Designing a minibinder for a bacterial peptidyl-prolyl cis-trans isomerase

How does a small protein fill a greasy pocket while getting along with a charged rim? This site on a bacterial peptidyl-prolyl cis-trans isomerase sets aromatic and aliphatic side chains beside arginines, a lysine and an aspartate. All structures and outcomes here come from computational assessment of the interface, not from experiment.

Target sequence: MLAKLLANSTTFNQIRRPPVLAARLAANKTKPGVVTLPSGLQYKVLTAGTGPRPKATDQVKTHYRGTLIDGTQFDSSYDRNAPSTFGVTRVIKGWTEALKLMKVGAKWELFVPSELAYGAPGRPNIPGNSALIFEIELLEIVP

Starting minibinder, 63 residues: ELDVDGLDDPREIIRAVLEADRRGEPISDASFKRFAFVVAISLDAEPFDDEIRRIIERREARR

Folding the sequences together gives this model.
Amino acid sequence: MLAKLLANSTTFNQIRRPPVLAARLAANKTKPGVVTLPSGLQYKVLTAGTGPRPKATDQVKTHYRGTLIDGTQFDSSYDRNAPSTFGVTRVIKGWTEALKLMKVGAKWELFVPSELAYGAPGRPNIPGNSALIFEIELLEIVP
Amino acid sequence: ELDVDGLDDPREIIRAVLEADRRGEPISDASFKRFAFVVAISLDAEPFDDEIRRIIERREARR
Repeated sequence: MLAKLLANSTTFNQIRRPPVLAARLAANKTKPGVVTLPSGLQYKVLTAGTGPRPKATDQVKTHYRGTLIDGTQFDSSYDRNAPSTFGVTRVIKGWTEALKLMKVGAKWELFVPSELAYGAPGRPNIPGNSALIFEIELLEIVP
Repeated sequence: ELDVDGLDDPREIIRAVLEADRRGEPISDASFKRFAFVVAISLDAEPFDDEIRRIIERREARR
């Protein structure tokens, strides 16, 4: 399954062409509950948190699920029942922006345009111009 | 076979996978999924992009 994240490049390129990805994000912004920020980041609150918001200098512990915009899941900490710890500024821009806005205890769905991830260059496991979908649960700020 | 279960620091996961690959140790499917996610969101993986690409290519080839 994981190897299929790097799936057939021909089919993958058709789905991930910038105009197709832009249209899917534009359609998503009109769905109920979706907030679009000036940066282009879209999110939907699944659970409102009650605790403090992380600062740029913090580390945070999260549960997460990541999928490509076509719905293909590439990882989930929930499947492992093991959260991960990340520096707030040591992640892609879309995560950094979201984490600073989330309160501890919150669970958000994120729709991250490629400009807030890895852009046209991409990464070895993320093709260029990829939009990414995350479910993030902010569990704690790590001292 | 490398298993990164129990590590939660992206830098430790990246190091463990890179070192296992360099010594020819197989990487479990679970650990590779974890590694792929860490590579996808963590900026700490960026210095190793060429090596990461080769790891992904070798894993695809063994299917």

Each round mutates the binder baseline, the best design so far, and only an improvement replaces it.

1. Q: Is K33E+A40L+I41L+D49E a gain, a loss or a wash? A: A predicted loss, with no reliable bound structure. In the baseline, binder I41 sits against target F86, W95 and F134, and binder A40 against target I126. Leucines may fit poorly at these helix 2 positions, though the other mutations could also be responsible.

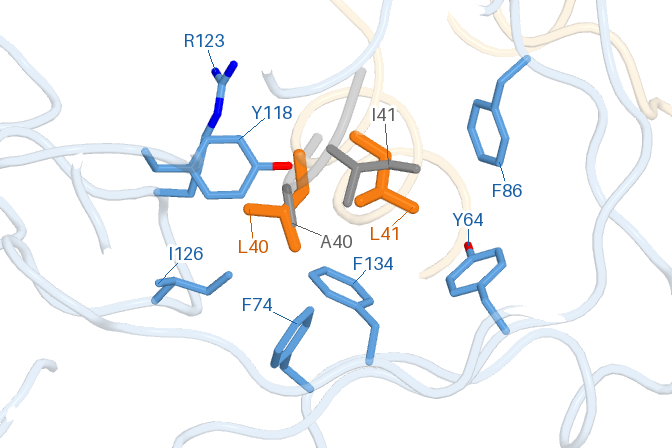
I41L and A40L, with old side chains in gray, new ones in orange, and target residues including F86, I126 and F134 in blue. In every panel, a dashed line is a polar contact in that particular model; some don't hold up in repeat predictions, and the text doesn't count them.

2. Q: What does F37R+V39I+D44K do to predicted binding? A: Decline. The variant cannot be placed with confidence. Binder F37 normally nestles among target Y64, F74, W95 and F134, where burying arginine is probably costly. D44K also puts a positive charge where the binder loop had a salt bridge to target R90.

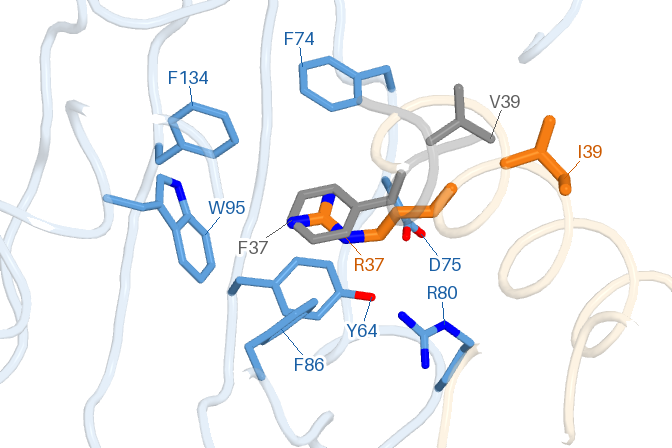
F37R and V39I, overlaid on the earlier pose near target Y64, F74, W95 and F134.

3. Q: How does R34S+V39D+D44L affect the bound state? A: It is predicted to be destabilised, and its geometry is uncertain. Binder L44 cannot keep the salt bridge to target R90, while V39D replaces a nonpolar contact against target N125 with an acid. Either could contribute.

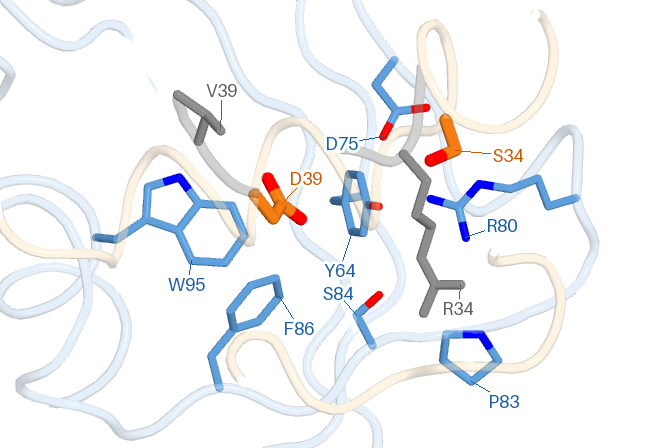
R34S and V39D, overlaid on the earlier pose with target D75, R80 and S84.

4. Q: A36G+A45M: good idea or bad idea for binding? A: Bad idea; predicted binding drops, and no dependable pose emerges. Binder A36 touches target L2 and makes a backbone hydrogen bond to target N125. Glycine may loosen helix 2, and methionine may crowd a loop position that only grazed target R123.

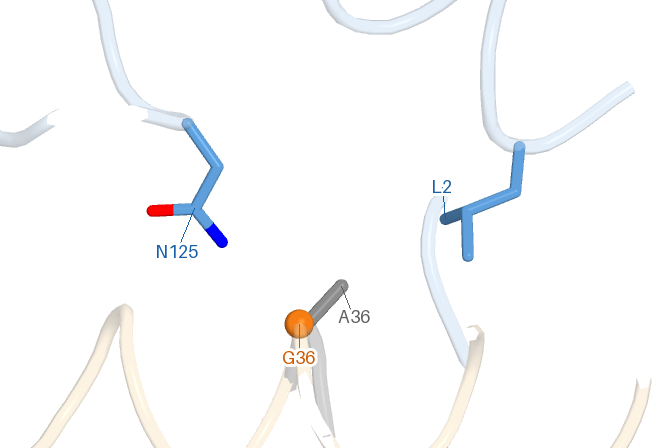
A36G, overlaid on the earlier pose beside target L2 and N125.

5. Q: Would F32D+R34Y+I41Q make the binder worse or better? A: Worse, by prediction, with no trustworthy placement. Binder F32 has no lasting target contact, but I41Q puts a polar amide where isoleucine met the target's aromatic rings, probably a poor exchange.

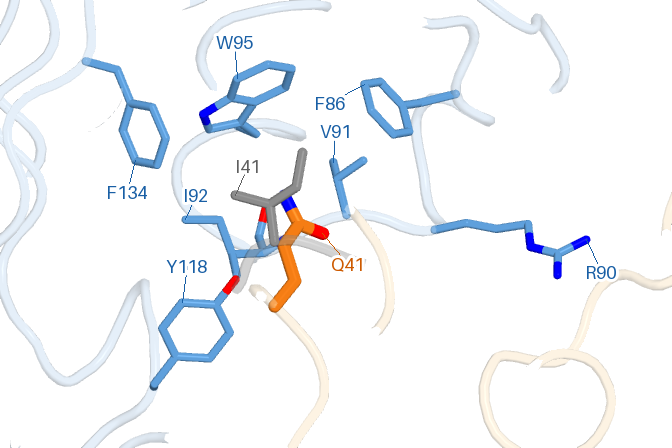
I41Q with target F86, I92, W95 and F134.

6. Q: Is binding worse or better with D8E+L43V+E60R? A: Better in the prediction, and this becomes the baseline. In the binder's first loop, the longer E8 reaches target K61 for a salt bridge while keeping its hydrogen bonds to target T85, a plausible source of the gain. Binder V43 preserves the contacts with target R90 and V91, and binder R60 has no steady partner.

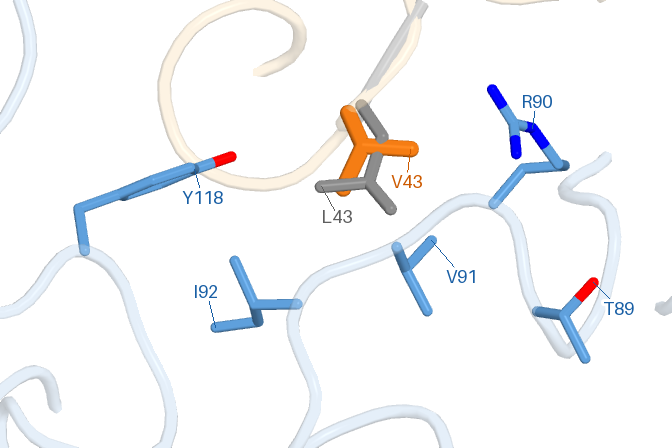
L43V beside target R90, V91 and I92.

7. Q: A quick check on D9R+I41V: gain, loss or wash? A: A predicted wash, so the baseline stays. Binder R9 gains a hydrogen bond to target Q59, and binder V41 keeps isoleucine's pocket contacts and its backbone bond to target I92. Valine appears tolerated, and an added hydrogen bond need not bring a net benefit.

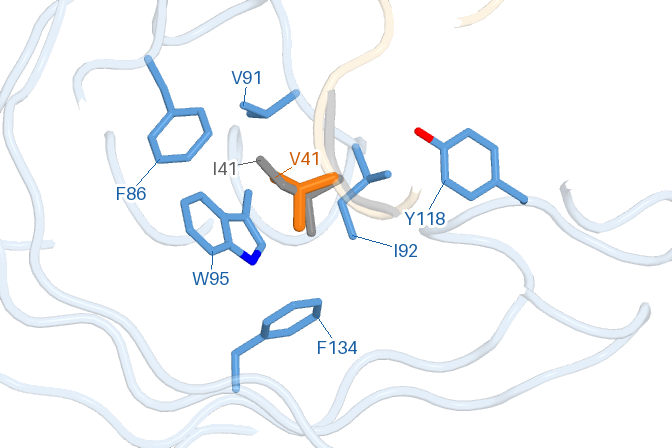
I41V among target F86, V91, W95 and F134.

8. Q: Which word describes predicted binding after A36R+I41A+D44T? A: Decline, and a large one, leaving no convincing pose. Alanine is probably too small for the pocket that binder I41 fills, and threonine lacks the charge that paired binder D44 with target R90. Arginine also adds bulk near target N125.

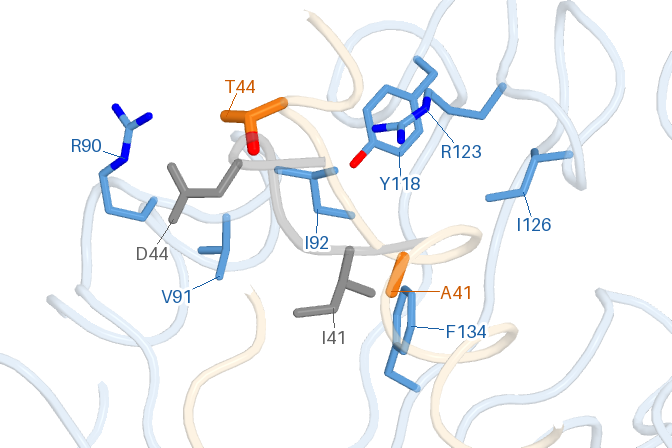
I41A and D44T, overlaid on the earlier pose near target R90, V91 and F134.

9. Q: What does R34E+A36L+I41V+V43L do to the bound state? A: It is predicted to be stabilised, and all four mutations carry forward. Binder E34 replaces a like-charge pairing with a salt bridge to target R80 and hydrogen-bonds to target Y64, although it approaches the target's acidic D75. Binder L36 lies against target N125, while binder V41 and L43 keep their predecessors' contacts. The credit cannot be divided.

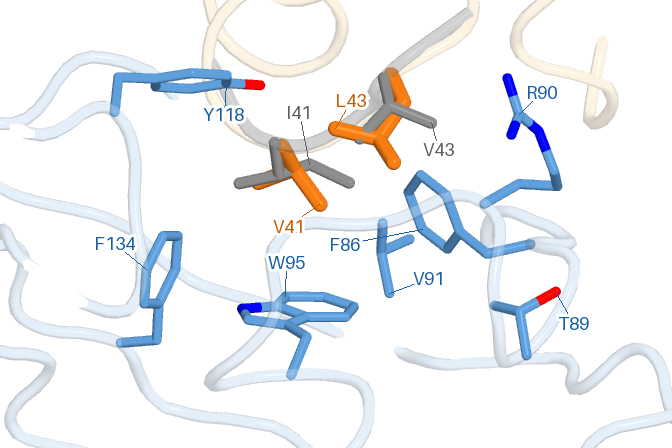
I41V and V43L with target F86, R90, V91 and W95.

10. Q: Is K33R+E46L a good or bad idea for binding? A: A good one; predicted affinity rises, giving a new baseline. Binder R33 rests against target D75, which lysine only brushed. In the binder loop, L46 contacts target R123 as glutamate did, perhaps better suiting the nonpolar stem of that arginine.

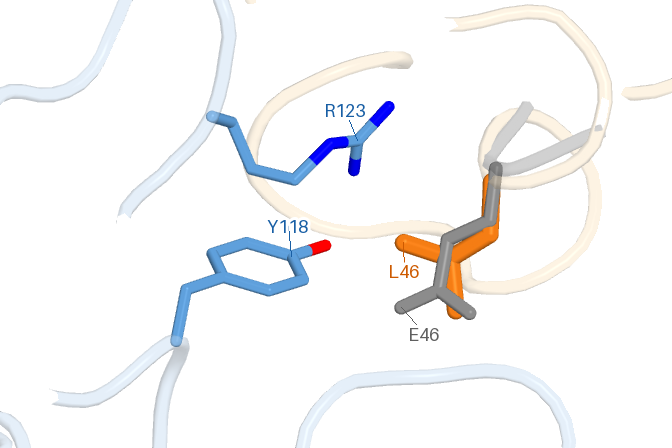
E46L near target Y118 and R123.

11. Q: Hypothetically, would V39Q+D49E bind worse or better? A: Far worse, by prediction. Binder V39's backbone hydrogen bonds to target Y118 and R123 give way to glutamine's bonds to target R123 and N125. Binder E49 keeps the salt bridge to target R123 but no longer packs against it, and binder L36 loses its packing on target N125. The longer side chains may upset a close fit.

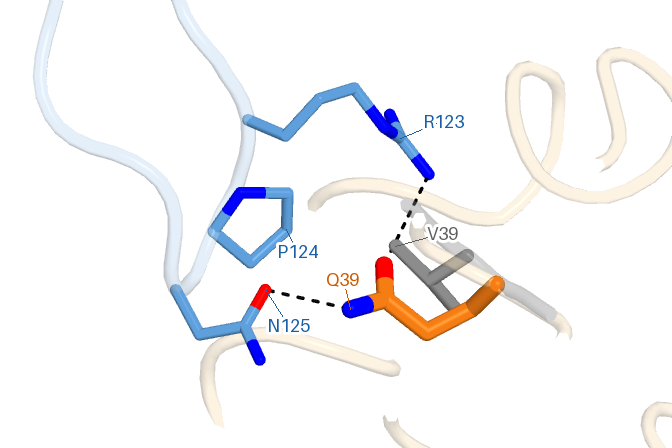
V39Q beside target R123, P124 and N125.

12. Q: With D5R+S42D, is binding better or worse? A: It is predicted to be far worse. Binder S42 only skims the target, whereas D42 presses against target F86. A carboxylate probably pays heavily for shedding water beside that ring. Binder R5 makes no stable contact.

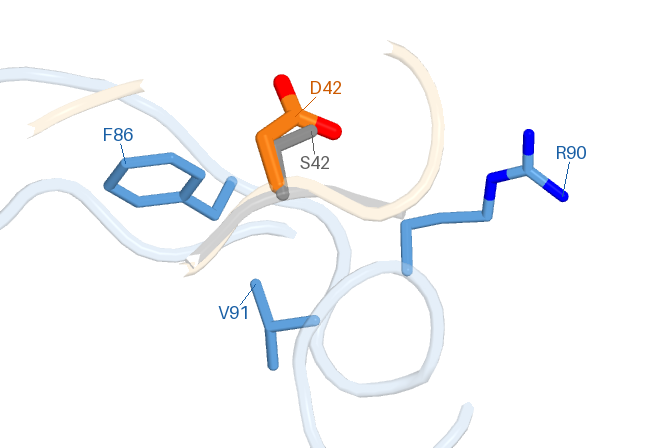
S42D with target F86, R90 and V91.

13. Q: Gain, loss or wash for E8D+E34R? A: A computed wash, leaving the baseline in place. These reversions give up the salt bridges to target K61 and R80, but add hydrogen bonds to target T85 and S84. Either the exchanges balance, or those bridges matter less than rounds 6 and 9 suggest.

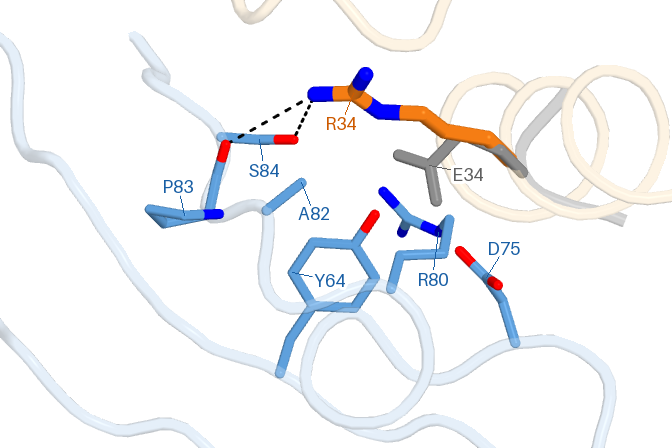
E34R near target Y64, R80 and S84.

14. Q: What is the expected effect of E34D+L36Y+I52N on binding? A: Decline, a steep one, with no credible pose to inspect. Aspartate shortens the binder's reach toward target Y64 and R80, tyrosine may crowd target N125, and asparagine makes a helix 3 contact with target P124 polar. Any of these could matter.

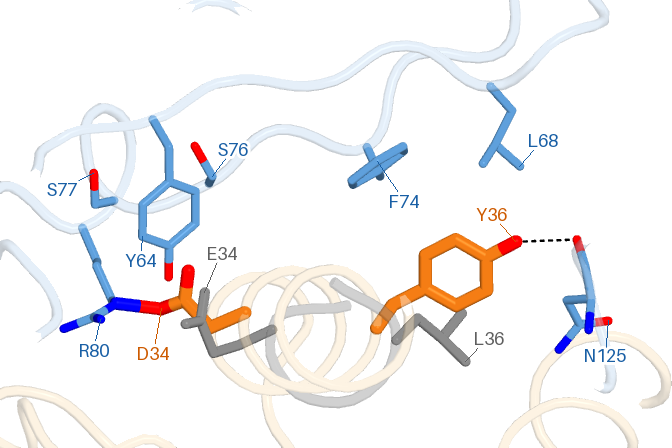
E34D and L36Y with target Y64, F74, R80 and N125.

15. Q: How would you characterise the impact of R33K+D49W on the bound state? A: It is predicted to be greatly destabilised, and its arrangement is unresolved. Earlier baselines accommodated binder K33, so suspicion falls mainly on D49W, which removes the salt bridge to target R123 and puts a bulky ring near target P124.

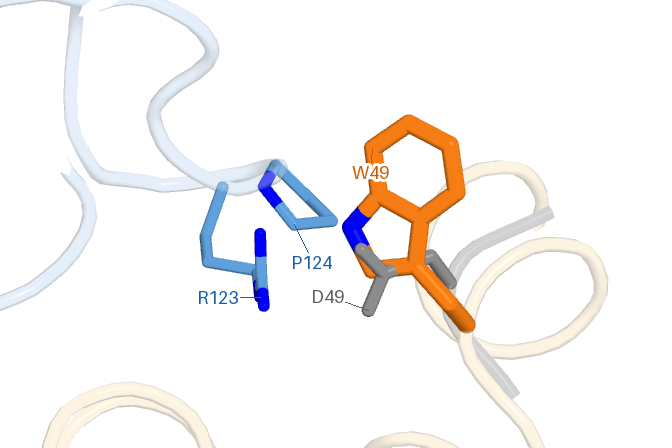
D49W beside target R123 and P124.

16. Q: How about P10E+L36N+R53Q: good idea or bad? A: Bad; predicted binding drops sharply. The contacts do not explain this, since packing on target F86, N125 and P124 persists and hydrogen bonds are even added. Losing proline's rigidity in binder helix 1 or leucine's helix preference in helix 2 might contribute.

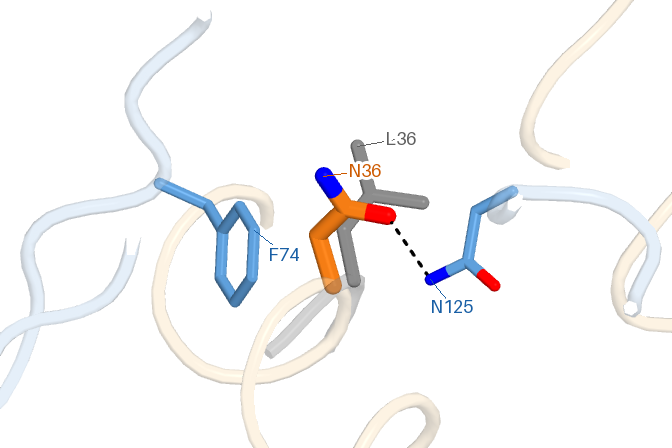
L36N near target F74 and N125.

17. Q: Would D9R+E34K+V38I make binding worse or better? A: Better, as modelled, and the baseline takes all three. Binder I38 reaches target F86, where valine had no steady contact, and binder R9 hydrogen-bonds to target Q59. Binder K34 gives up the salt bridge to target R80. Since D9R was part of a wash in round 7, the added nonpolar contact is an attractive but unproven explanation.

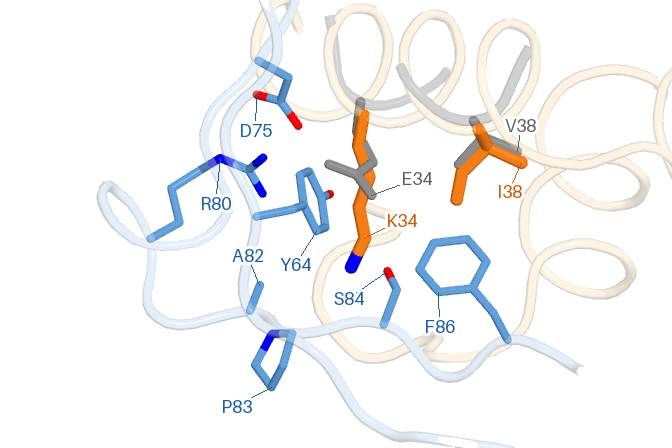
E34K and V38I with target Y64, R80, S84 and F86.

18. Q: Is binding to the target worse or better with R59H+R63Q? A: Better in the prediction, so both are kept. Neither position, near the binder's C-terminus, holds a target contact before or after. Elsewhere, binder A45 gains a backbone hydrogen bond to target R123 and binder A30 loses contact with target R80, so any effect seems indirect.

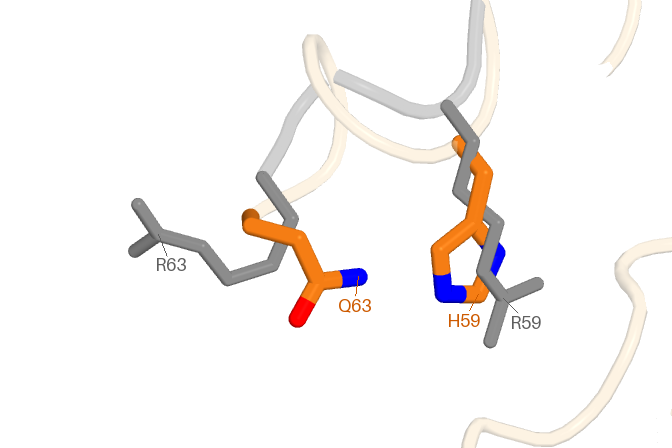
R63Q and R59H, with no target residue close enough to be drawn.

The design from round 18 is the overall best, with a confidently modelled interface and far better predicted binding than the start. It carries D8E+D9R+K33R+R34K+A36L+V38I+I41V+E46L+R59H+E60R+R63Q.

Final sequence: ELDVDGLERPREIIRAVLEADRRGEPISDASFRKFLFIVAVSLDALPFDDEIRRIIERHRARQ

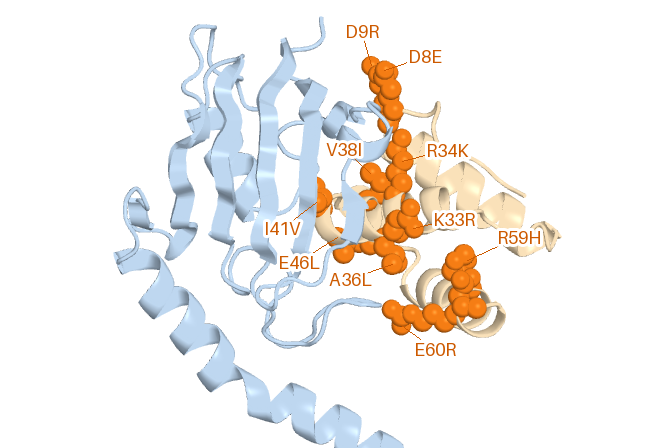
The final complex, with the target in pale blue, the binder in pale orange, and side chains that differ from the start as orange spheres.

What does this target want? Every round combines mutations, so preferences at single positions remain inferences. The predictions favor a nonpolar face on binder helix 2: phenylalanine at 37 against target Y64, W95 and F134, isoleucine at 38 against target F86, a small alanine at 40, and valine or isoleucine at 41. Backbone hydrogen bonds tie binder V39 and A40 to target Y118, and binder positions 41 and 43 to target I92 and R90. Leucine suits binder position 36, and either leucine or valine serves at 43.

At the rim, the predictions favor keeping binder D44 and D49 opposite target R90 and R123, with binder R33 against target D75, binder L46 against target R123, and binder I52 against target P124. Salt bridges from binder positions 8 and 34 appear negotiable, and position 34 accommodates glutamate, arginine or lysine.

The predictions disfavor combinations that bring charged or polar groups to the aromatic pocket through binder positions 37, 41 or 42, shrink 41 to alanine, or replace binder V39, D44 or D49.